Interviewer: What surface of the target does the binder cover?

Designer: A mostly helical stretch of an ECF-type RNA polymerase sigma factor from Cytophagales. The binder, an 81-residue miniprotein, lays its first two helices against the target's N-terminal region, while its third reaches the C-terminal helices. The structures and the effects we discuss are computed predictions for the interface, not measurements.

Interviewer: The target sequence is: MKSKEKEFLDLIAKHQKIIHKVCHLYTDNQDDHEDLFQEILLQLWQGYPRFKGDAKVTTWMYRVSLYTAISSIKKKHKRKEEAIYIQEQEQIEKTDPYEFENLRAAIDTLSETDKALVMLYLEEKSYKETADIMGMTESNVGVKLNRIKKKLKEILIAQ

The starting binder is: DEEEEEMEYLIKELVELVIKYSSVRKEYEEDGEGFMTEEEYKEIMRMYRRKYRRVVRKLGSLISGNDFSDFLYRLGEWIIE

Predicted complex (target, then binder):
């Protein structure tokens, strides 16, 4: 195994949970999760030679993973409109513990960008890191997070 | 220990599959029919996807704790205050 391949392997072994978390956020079934996981891993591998260590490696991994996931949703949304599915209505992939069903439903009301903002915030990325990843200002990150929190409160309390 | 060793093995398999997949795709995009036919390319890429899915499924069954459940728990705490 080449030196770069070994470095990449060690990186994935240490941080692969980042990829799983992003996949869970943006998919609702095991097949889509596995497909997204593969695509993220591929994008990380292809981008790894150009990663210069100018940011934390986990910040870079979140950037690649979230961008890949959001791009994948756009492509899948397009195909889903054309190929009205038959099978995936079982919702088995959404059966987290009972009290998490309401939280999952609430977060699913958010735009793909807003989902990413919440994830980065709860994964303790700074407003500066989050702004850089999402291509927005730090002020906008703060304003949007406040708006999202109020929206989620209304959804969860109104029930 | 044994679960950690199995996870390391499965992650190694995933990385090797991704590297091979990336290499085959790059060669086909550069040389096309000089490398293999479109039908051969599609078949080998489907084979890689099936192998990849099998390994990811095994890895998923070994991951203790649901990291997304932890994320949802922290989301709930954030919403409450």
């Amino acid at each position: 195994m080449k030196s770069k391949e070994k470095e990449f392997l060690d990186l994935i072994a240490k941080h692969q949970k980042i990829i799983h978390k992003v996949c869970h956020l943006y998919t609702d079934n095991q097949d889509d999760h596995e497909d997204l996981f593969q695509e993220i891993l591929l994008q990380l591998w292809q981008g790894y030679p150009r990663f210069k260590g100018d940011a934390k490696v986990t910040t870079w991994m979140y950037r690649v993973s979230l961008y890949t996931a959001i791009s994948s949703i756009k492509k899948k949304h397009k195909r889903k409109e054309e190929a009205i599915y038959i099978q995936e209505q079982e919702q088995i992939e959404k059966t987290d513990p009972y009290e998490f069903e309401n939280l999952r439903a609430a977060i699913d009301t958010l735009s793909e960008t807003d989902k990413a903002l919440v994830m980065l915030y709860l994964e303790e990325k700074s407003y500066k890191e989050t702004a850089d990843i999402m291509g927005m200002t730090e002020s906008n990150v703060g304003v949007k997070l406040n708006r999202i929190k109020k929206k989620l409160k209304e959804i969860l309390i109104a029930q | 220990d044994e679960e950690e060793e199995e996870m390391e093995y499965l992650i190694k398999e995933l990385v090797e599959l991704v590297i091979k997949y990336s290499s085959v795709r790059k060669e086909y995009e550069e040389d096309g029919e000089g490398f293999m036919t479109e039908e051969e390319y599609k078949e080998i890429m489907r084979m890689y996807r099936r192998k990849y899915r099998r390994v990811v499924r095994k890895l998923g069954s070994l991951i203790s704790g649901n990291d997304f459940s932890d994320f949802l728990y922290r989301l709930g705490e954030w919403i409450i205050e």

Each round alters the working design, the best binder so far. What happens with Phe68Lys and Trp78Glu, both in helix 3?

Designer: The pair is predicted to weaken binding severely. Phe68 lies against the target's His24, Leu25 and Arg104, and Trp78 against its Val118, Tyr121, Leu122, Leu145 and Lys149. With charges replacing both rings, no reliable pose emerges, and I can't apportion the blame.

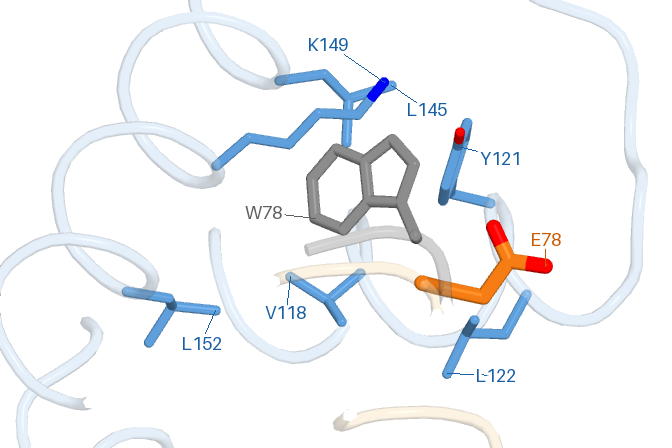
Trp78Glu, with the old side chain gray, the new one orange, and target residues including Tyr121, Leu122 and Lys149 blue. Here and below, any dashes link polar atoms that lie close in one sampled model; only those that persist from model to model count as bonds in the text.

Interviewer: And Leu75Arg, in the same helix?

Designer: That is expected to reduce affinity. Leu75 nestles among the target's Leu103, Ile107 and Leu122. Arginine keeps Leu122 and forms a salt bridge with Glu124, but leaves the other two, and the binder's Phe71 loses Ile107 as well. The bridge apparently can't repay the lost hydrophobic packing.

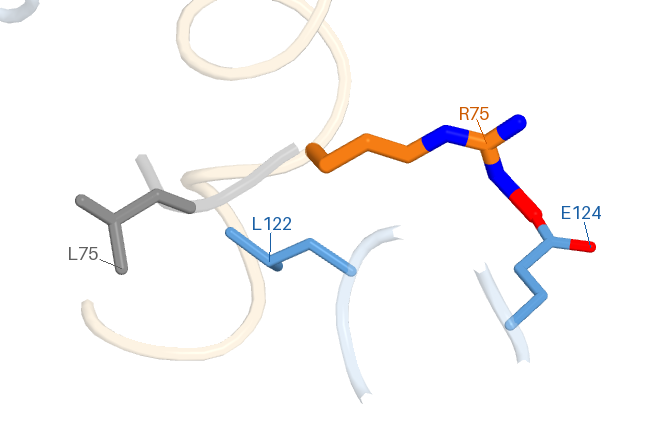
Leu75Arg near target Leu122 and Glu124, with the old binder overlaid on the new pose.

Interviewer: What about Leu75Lys?

Designer: It is predicted to weaken binding drastically. There is no trustworthy pose to read contacts from, but both positive residues fare poorly, suggesting that this greasy pocket resists charge. Leucine stays.

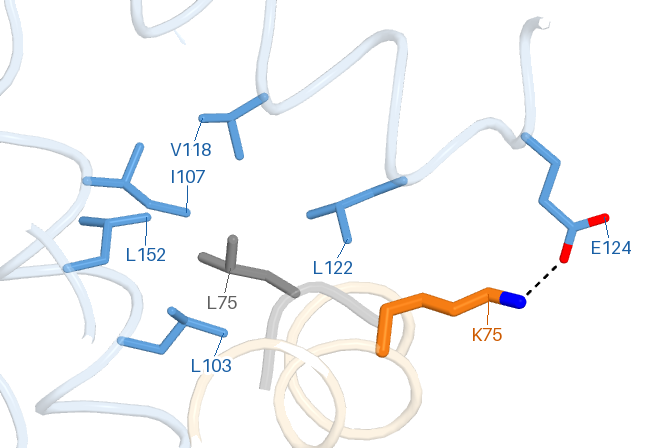
Leu75Lys with target Leu103, Ile107 and Leu122.

Interviewer: How does Phe68Asp fare?

Designer: Predicted affinity hardly moves. Aspartate only grazes the target's His24 and gives up Leu25 and Arg104, while the binder's Phe71 picks up Leu25. We keep phenylalanine, though it looks dispensable. That casts suspicion on Trp78Glu in the opening round, but Phe68Lys hasn't been tested alone.

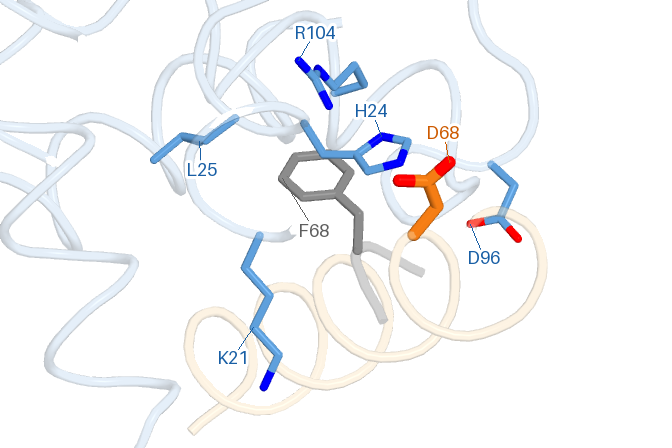
Phe68Asp beside target His24, Leu25 and Arg104.

Interviewer: What does Val56Phe do in helix 2?

Designer: It is predicted to strengthen binding greatly. Valine touches only the target's Glu34, whereas the ring also reaches His20, His33 and Phe37, probably filling space that valine leaves empty. Elsewhere, the binder's Tyr52 lets go of Phe37, and its Lys12 gains a salt bridge with target Asp10. This becomes the working design.

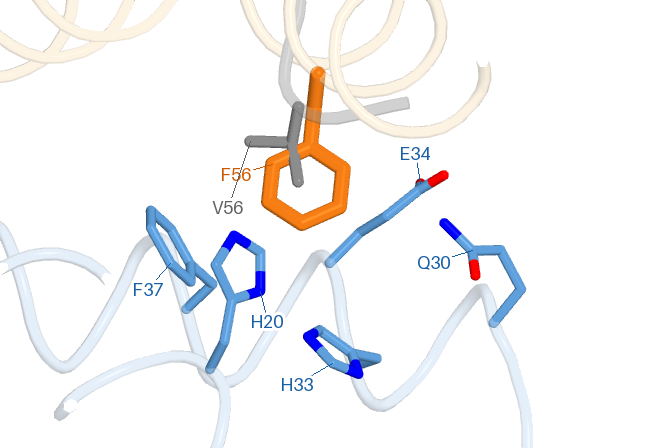
Val56Phe among target His20, His33, Glu34 and Phe37.

Interviewer: Back in helix 3, Phe68Gln with Tyr73His?

Designer: Expected affinity is about level, so neither is kept. Glutamine holds only His24 of the ring's target partners, and the binder's Phe71 again takes up Leu25. Histidine rests on target Phe100 just as tyrosine does.

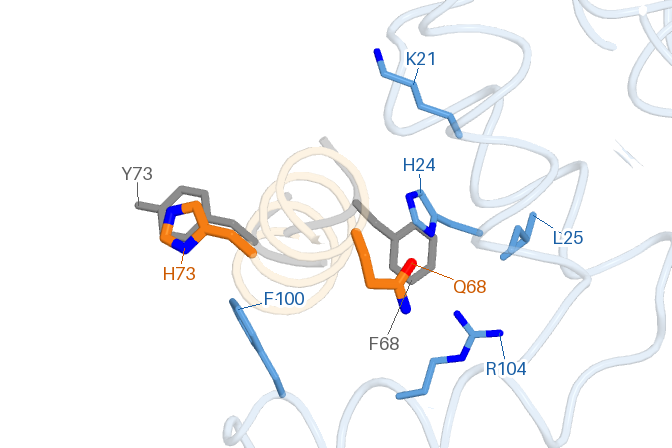
Phe68Gln and Tyr73His with target His24, Leu25 and Phe100.

Interviewer: And Ile79Leu, toward the end of that helix?

Designer: Binding is predicted to stay much the same. Both isomers contact the target's Leu152 and Lys153. Leucine trades Leu156 for Lys149 and adds a backbone hydrogen bond to Lys153, seemingly an even exchange. Isoleucine remains.

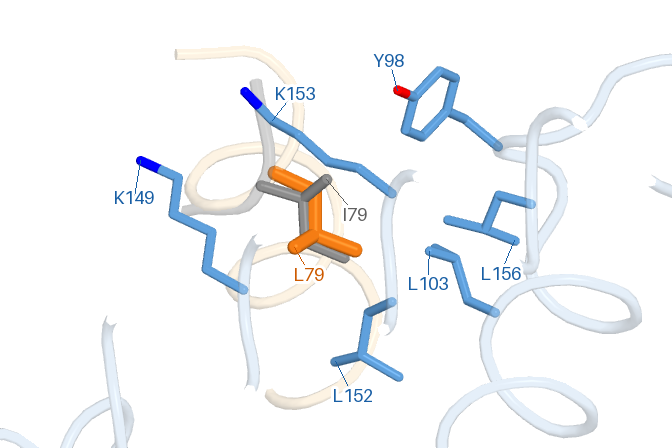
Ile79Leu near target Lys149, Leu152, Lys153 and Leu156.

Interviewer: What comes of Phe68His?

Designer: No real change in affinity is expected. Histidine retains the target's His24 and Leu25 but drops Arg104. Acidic, neutral polar and aromatic residues all do about equally here, so this position probably contributes little. The working design stands.

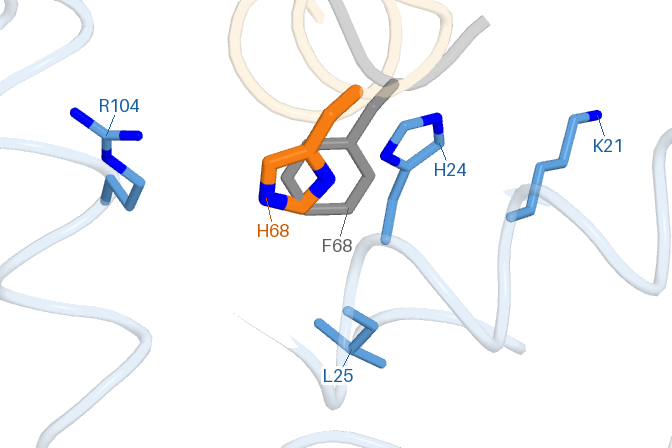
Phe68His beside target His24, Leu25 and Arg104.

Interviewer: How about Leu75Met?

Designer: That leaves predicted binding essentially unchanged, and we don't adopt it. Methionine keeps leucine's target partners and adds Val118 and Leu152, while the binder's Tyr73 slips off Phe100. Set against arginine and lysine, it suggests that hydrophobic character matters more than exact shape.

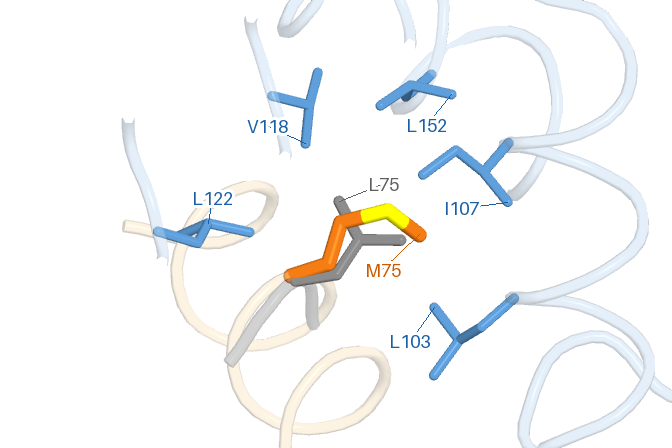
Leu75Met among target Leu103, Ile107, Val118, Leu122 and Leu152.

Interviewer: And Ile63Leu, in the loop before helix 3?

Designer: It is expected to make little difference to affinity. Either side chain leans on the target's His20, with similar size and chemistry, so isoleucine stays.

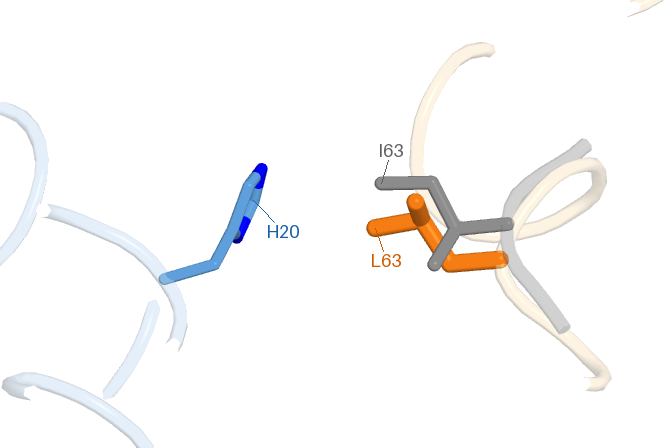
Ile63Leu next to target His20.

Interviewer: What is the result of Arg53His, in helix 2?

Designer: The swap is expected to enhance affinity, and it joins the working design. Arginine forms salt bridges with the target's Glu34 and Asp35; histidine instead lies against Glu34 and hydrogen-bonds to it. The binder's Arg57 loses its bridges too, while its Ile11 gains target Phe37 and its Tyr52 gains Glu34. Perhaps a compact ring lets the helices seat more snugly, and those bridges were worth little in competition with water.

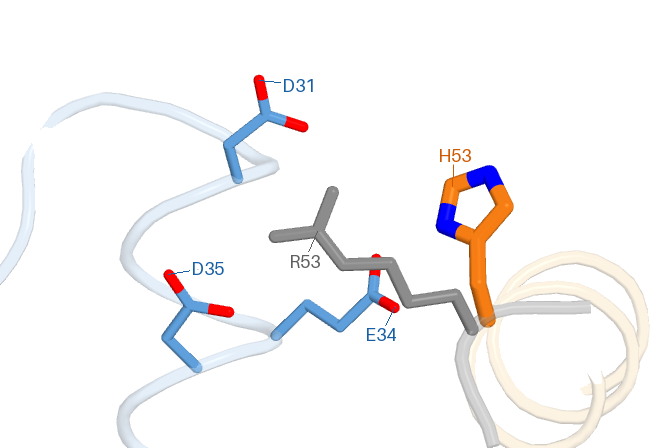
Arg53His with target Asp31, Glu34 and Asp35.

Interviewer: What about Ile11Ser in helix 1, together with Ile79Leu?

Designer: Together they are predicted to weaken binding, so both are dropped. Ile11 fits against the target's Ile12, Ala13, Gln16 and Phe37, whereas small, polar serine merely brushes Ala13 and Gln16. Leu79 again trades Leu156 for Lys149. Since that swap was neutral alone on an earlier design, serine is the likelier cause.

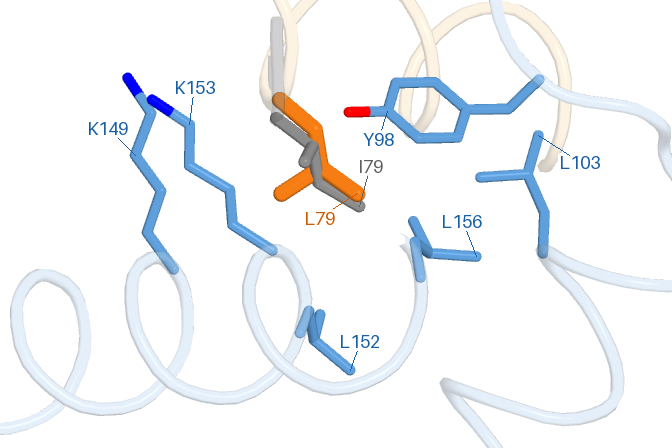
Ile79Leu with target Lys149, Leu152, Lys153 and Leu156.

Interviewer: And Glu16Arg in helix 1 with Gly60Tyr in helix 2?

Designer: This combination is predicted to strengthen binding, and both carry forward. Arginine touches the target's Leu9, as glutamate does. Glycine has no lasting contact, but tyrosine reaches the target's Gln30 and His33, and the binder's Leu59 now meets His20. Covering more surface is a plausible explanation, though the reversed charge could also help, and neither swap is tested alone.

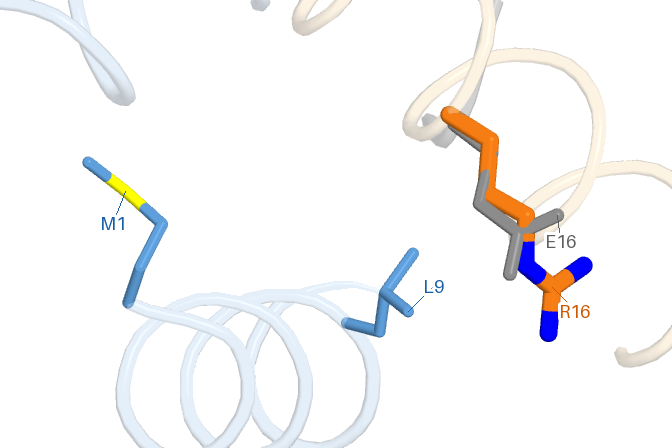
Glu16Arg near target Met1 and Leu9.

Interviewer: Returning to the loop, Ile63Ala?

Designer: Expected affinity holds roughly steady. Alanine scarcely reaches the target's His20, and the binder's Leu14 loses Phe37. We keep isoleucine, but its contact seems to count for little.

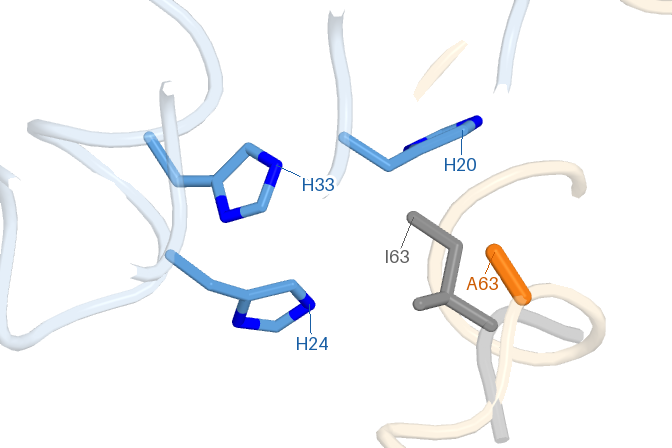
Ile63Ala near target His20, His24 and His33.

Interviewer: What happens with Phe71Ala and Ile79Trp in helix 3?

Designer: They are expected to reduce affinity sharply and are discarded. Phe71 spans the target's Ile107, Val118, Met119 and Leu122, while alanine only skims Leu122. Tryptophan keeps Leu152 and exchanges Lys153 for Leu156, and the binder's Trp78 comes away from Leu122. Emptying a hydrophobic site is a likely cost, but the added bulk at 79 may share the responsibility.

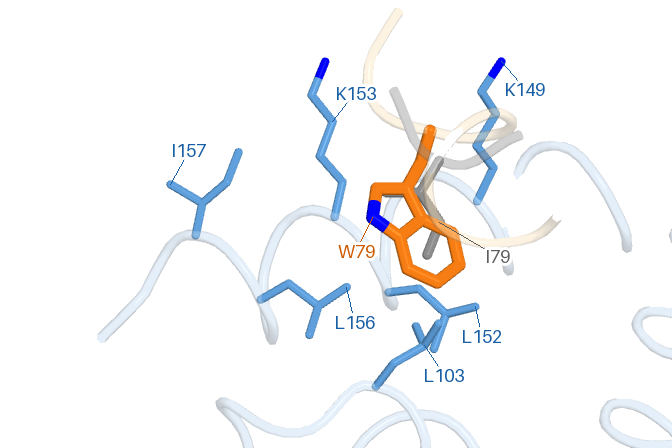
Ile79Trp among target Leu152, Lys153 and Leu156.

Interviewer: How do Ser69Tyr and Leu72Tyr fare in that helix?

Designer: Predicted binding is about as before, so neither is retained. Tyr69 sits on the target's Phe100, like serine. Tyr72 keeps Phe100 and Leu103, adds Arg104 and hydrogen-bonds to His24. However, the binder's Phe68 loses Leu25 and Arg104, and its Phe71 loses Ile107, so gains and losses may cancel.

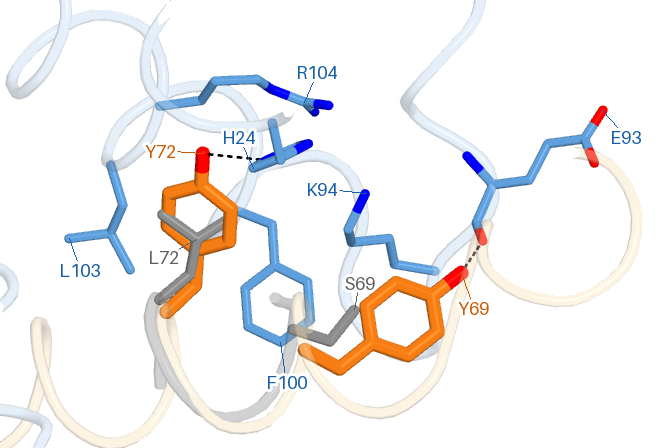
Leu72Tyr and Ser69Tyr with target His24, Phe100, Leu103 and Arg104.

Interviewer: And Ile79Val?

Designer: No appreciable shift in affinity is expected. Valine preserves the contacts with the target's Leu152 and Lys153 and also touches Leu156. Small differences between branched hydrophobic residues seem unimportant here, and isoleucine stays.

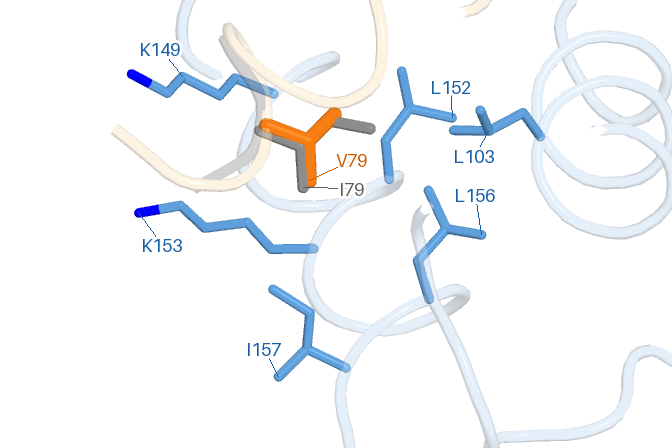
Ile79Val beside target Leu152, Lys153 and Leu156.

Interviewer: Which design comes out best overall?

Designer: The one carrying Glu16Arg, Arg53His, Val56Phe and Gly60Tyr. Its interface is modelled with confidence, and it is predicted to bind far more strongly than the starting binder.

Its sequence is: DEEEEEMEYLIKELVRLVIKYSSVRKEYEEDGEGFMTEEEYKEIMRMYRRKYHRVFRKLYSLISGNDFSDFLYRLGEWIIE

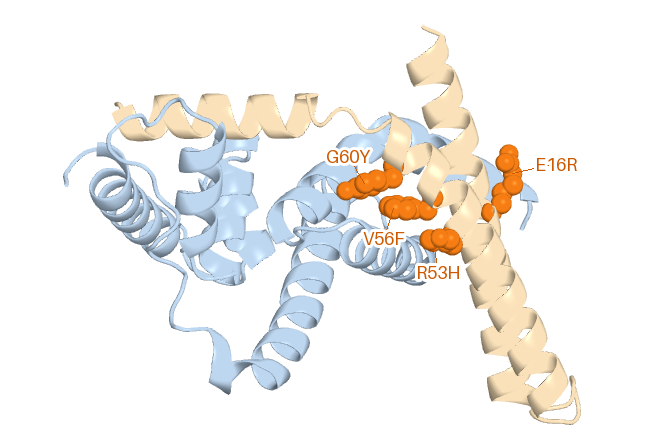
The final complex, with the target pale blue, the binder pale orange, and side chains that differ from the start as orange spheres.

Interviewer: So what does this target want from a binder?

Designer: The predictions favor hydrophobic packing on both of its regions. On the N-terminal side, they favor an aromatic ring at binder position 56, against the target's His33, Glu34 and Phe37, and histidine over arginine at 53. Tyr60 and Arg16 are favored as a pair, and position 11 probably needs a sizeable hydrophobic residue.

On the C-terminal side, they favor leucine or methionine at binder position 75, facing the target's Leu103, Ile107 and Leu122. The binder's Phe71 and Trp78 look worth preserving, though that evidence comes from paired swaps. Position 79 accepts isoleucine, leucine or valine, while 63 and 68 tolerate a range of residues.

The predictions argue against a positive charge at 75, against shrinking or charging the side chains that cover hydrophobic patches, and against assuming that another contact or salt bridge means tighter binding.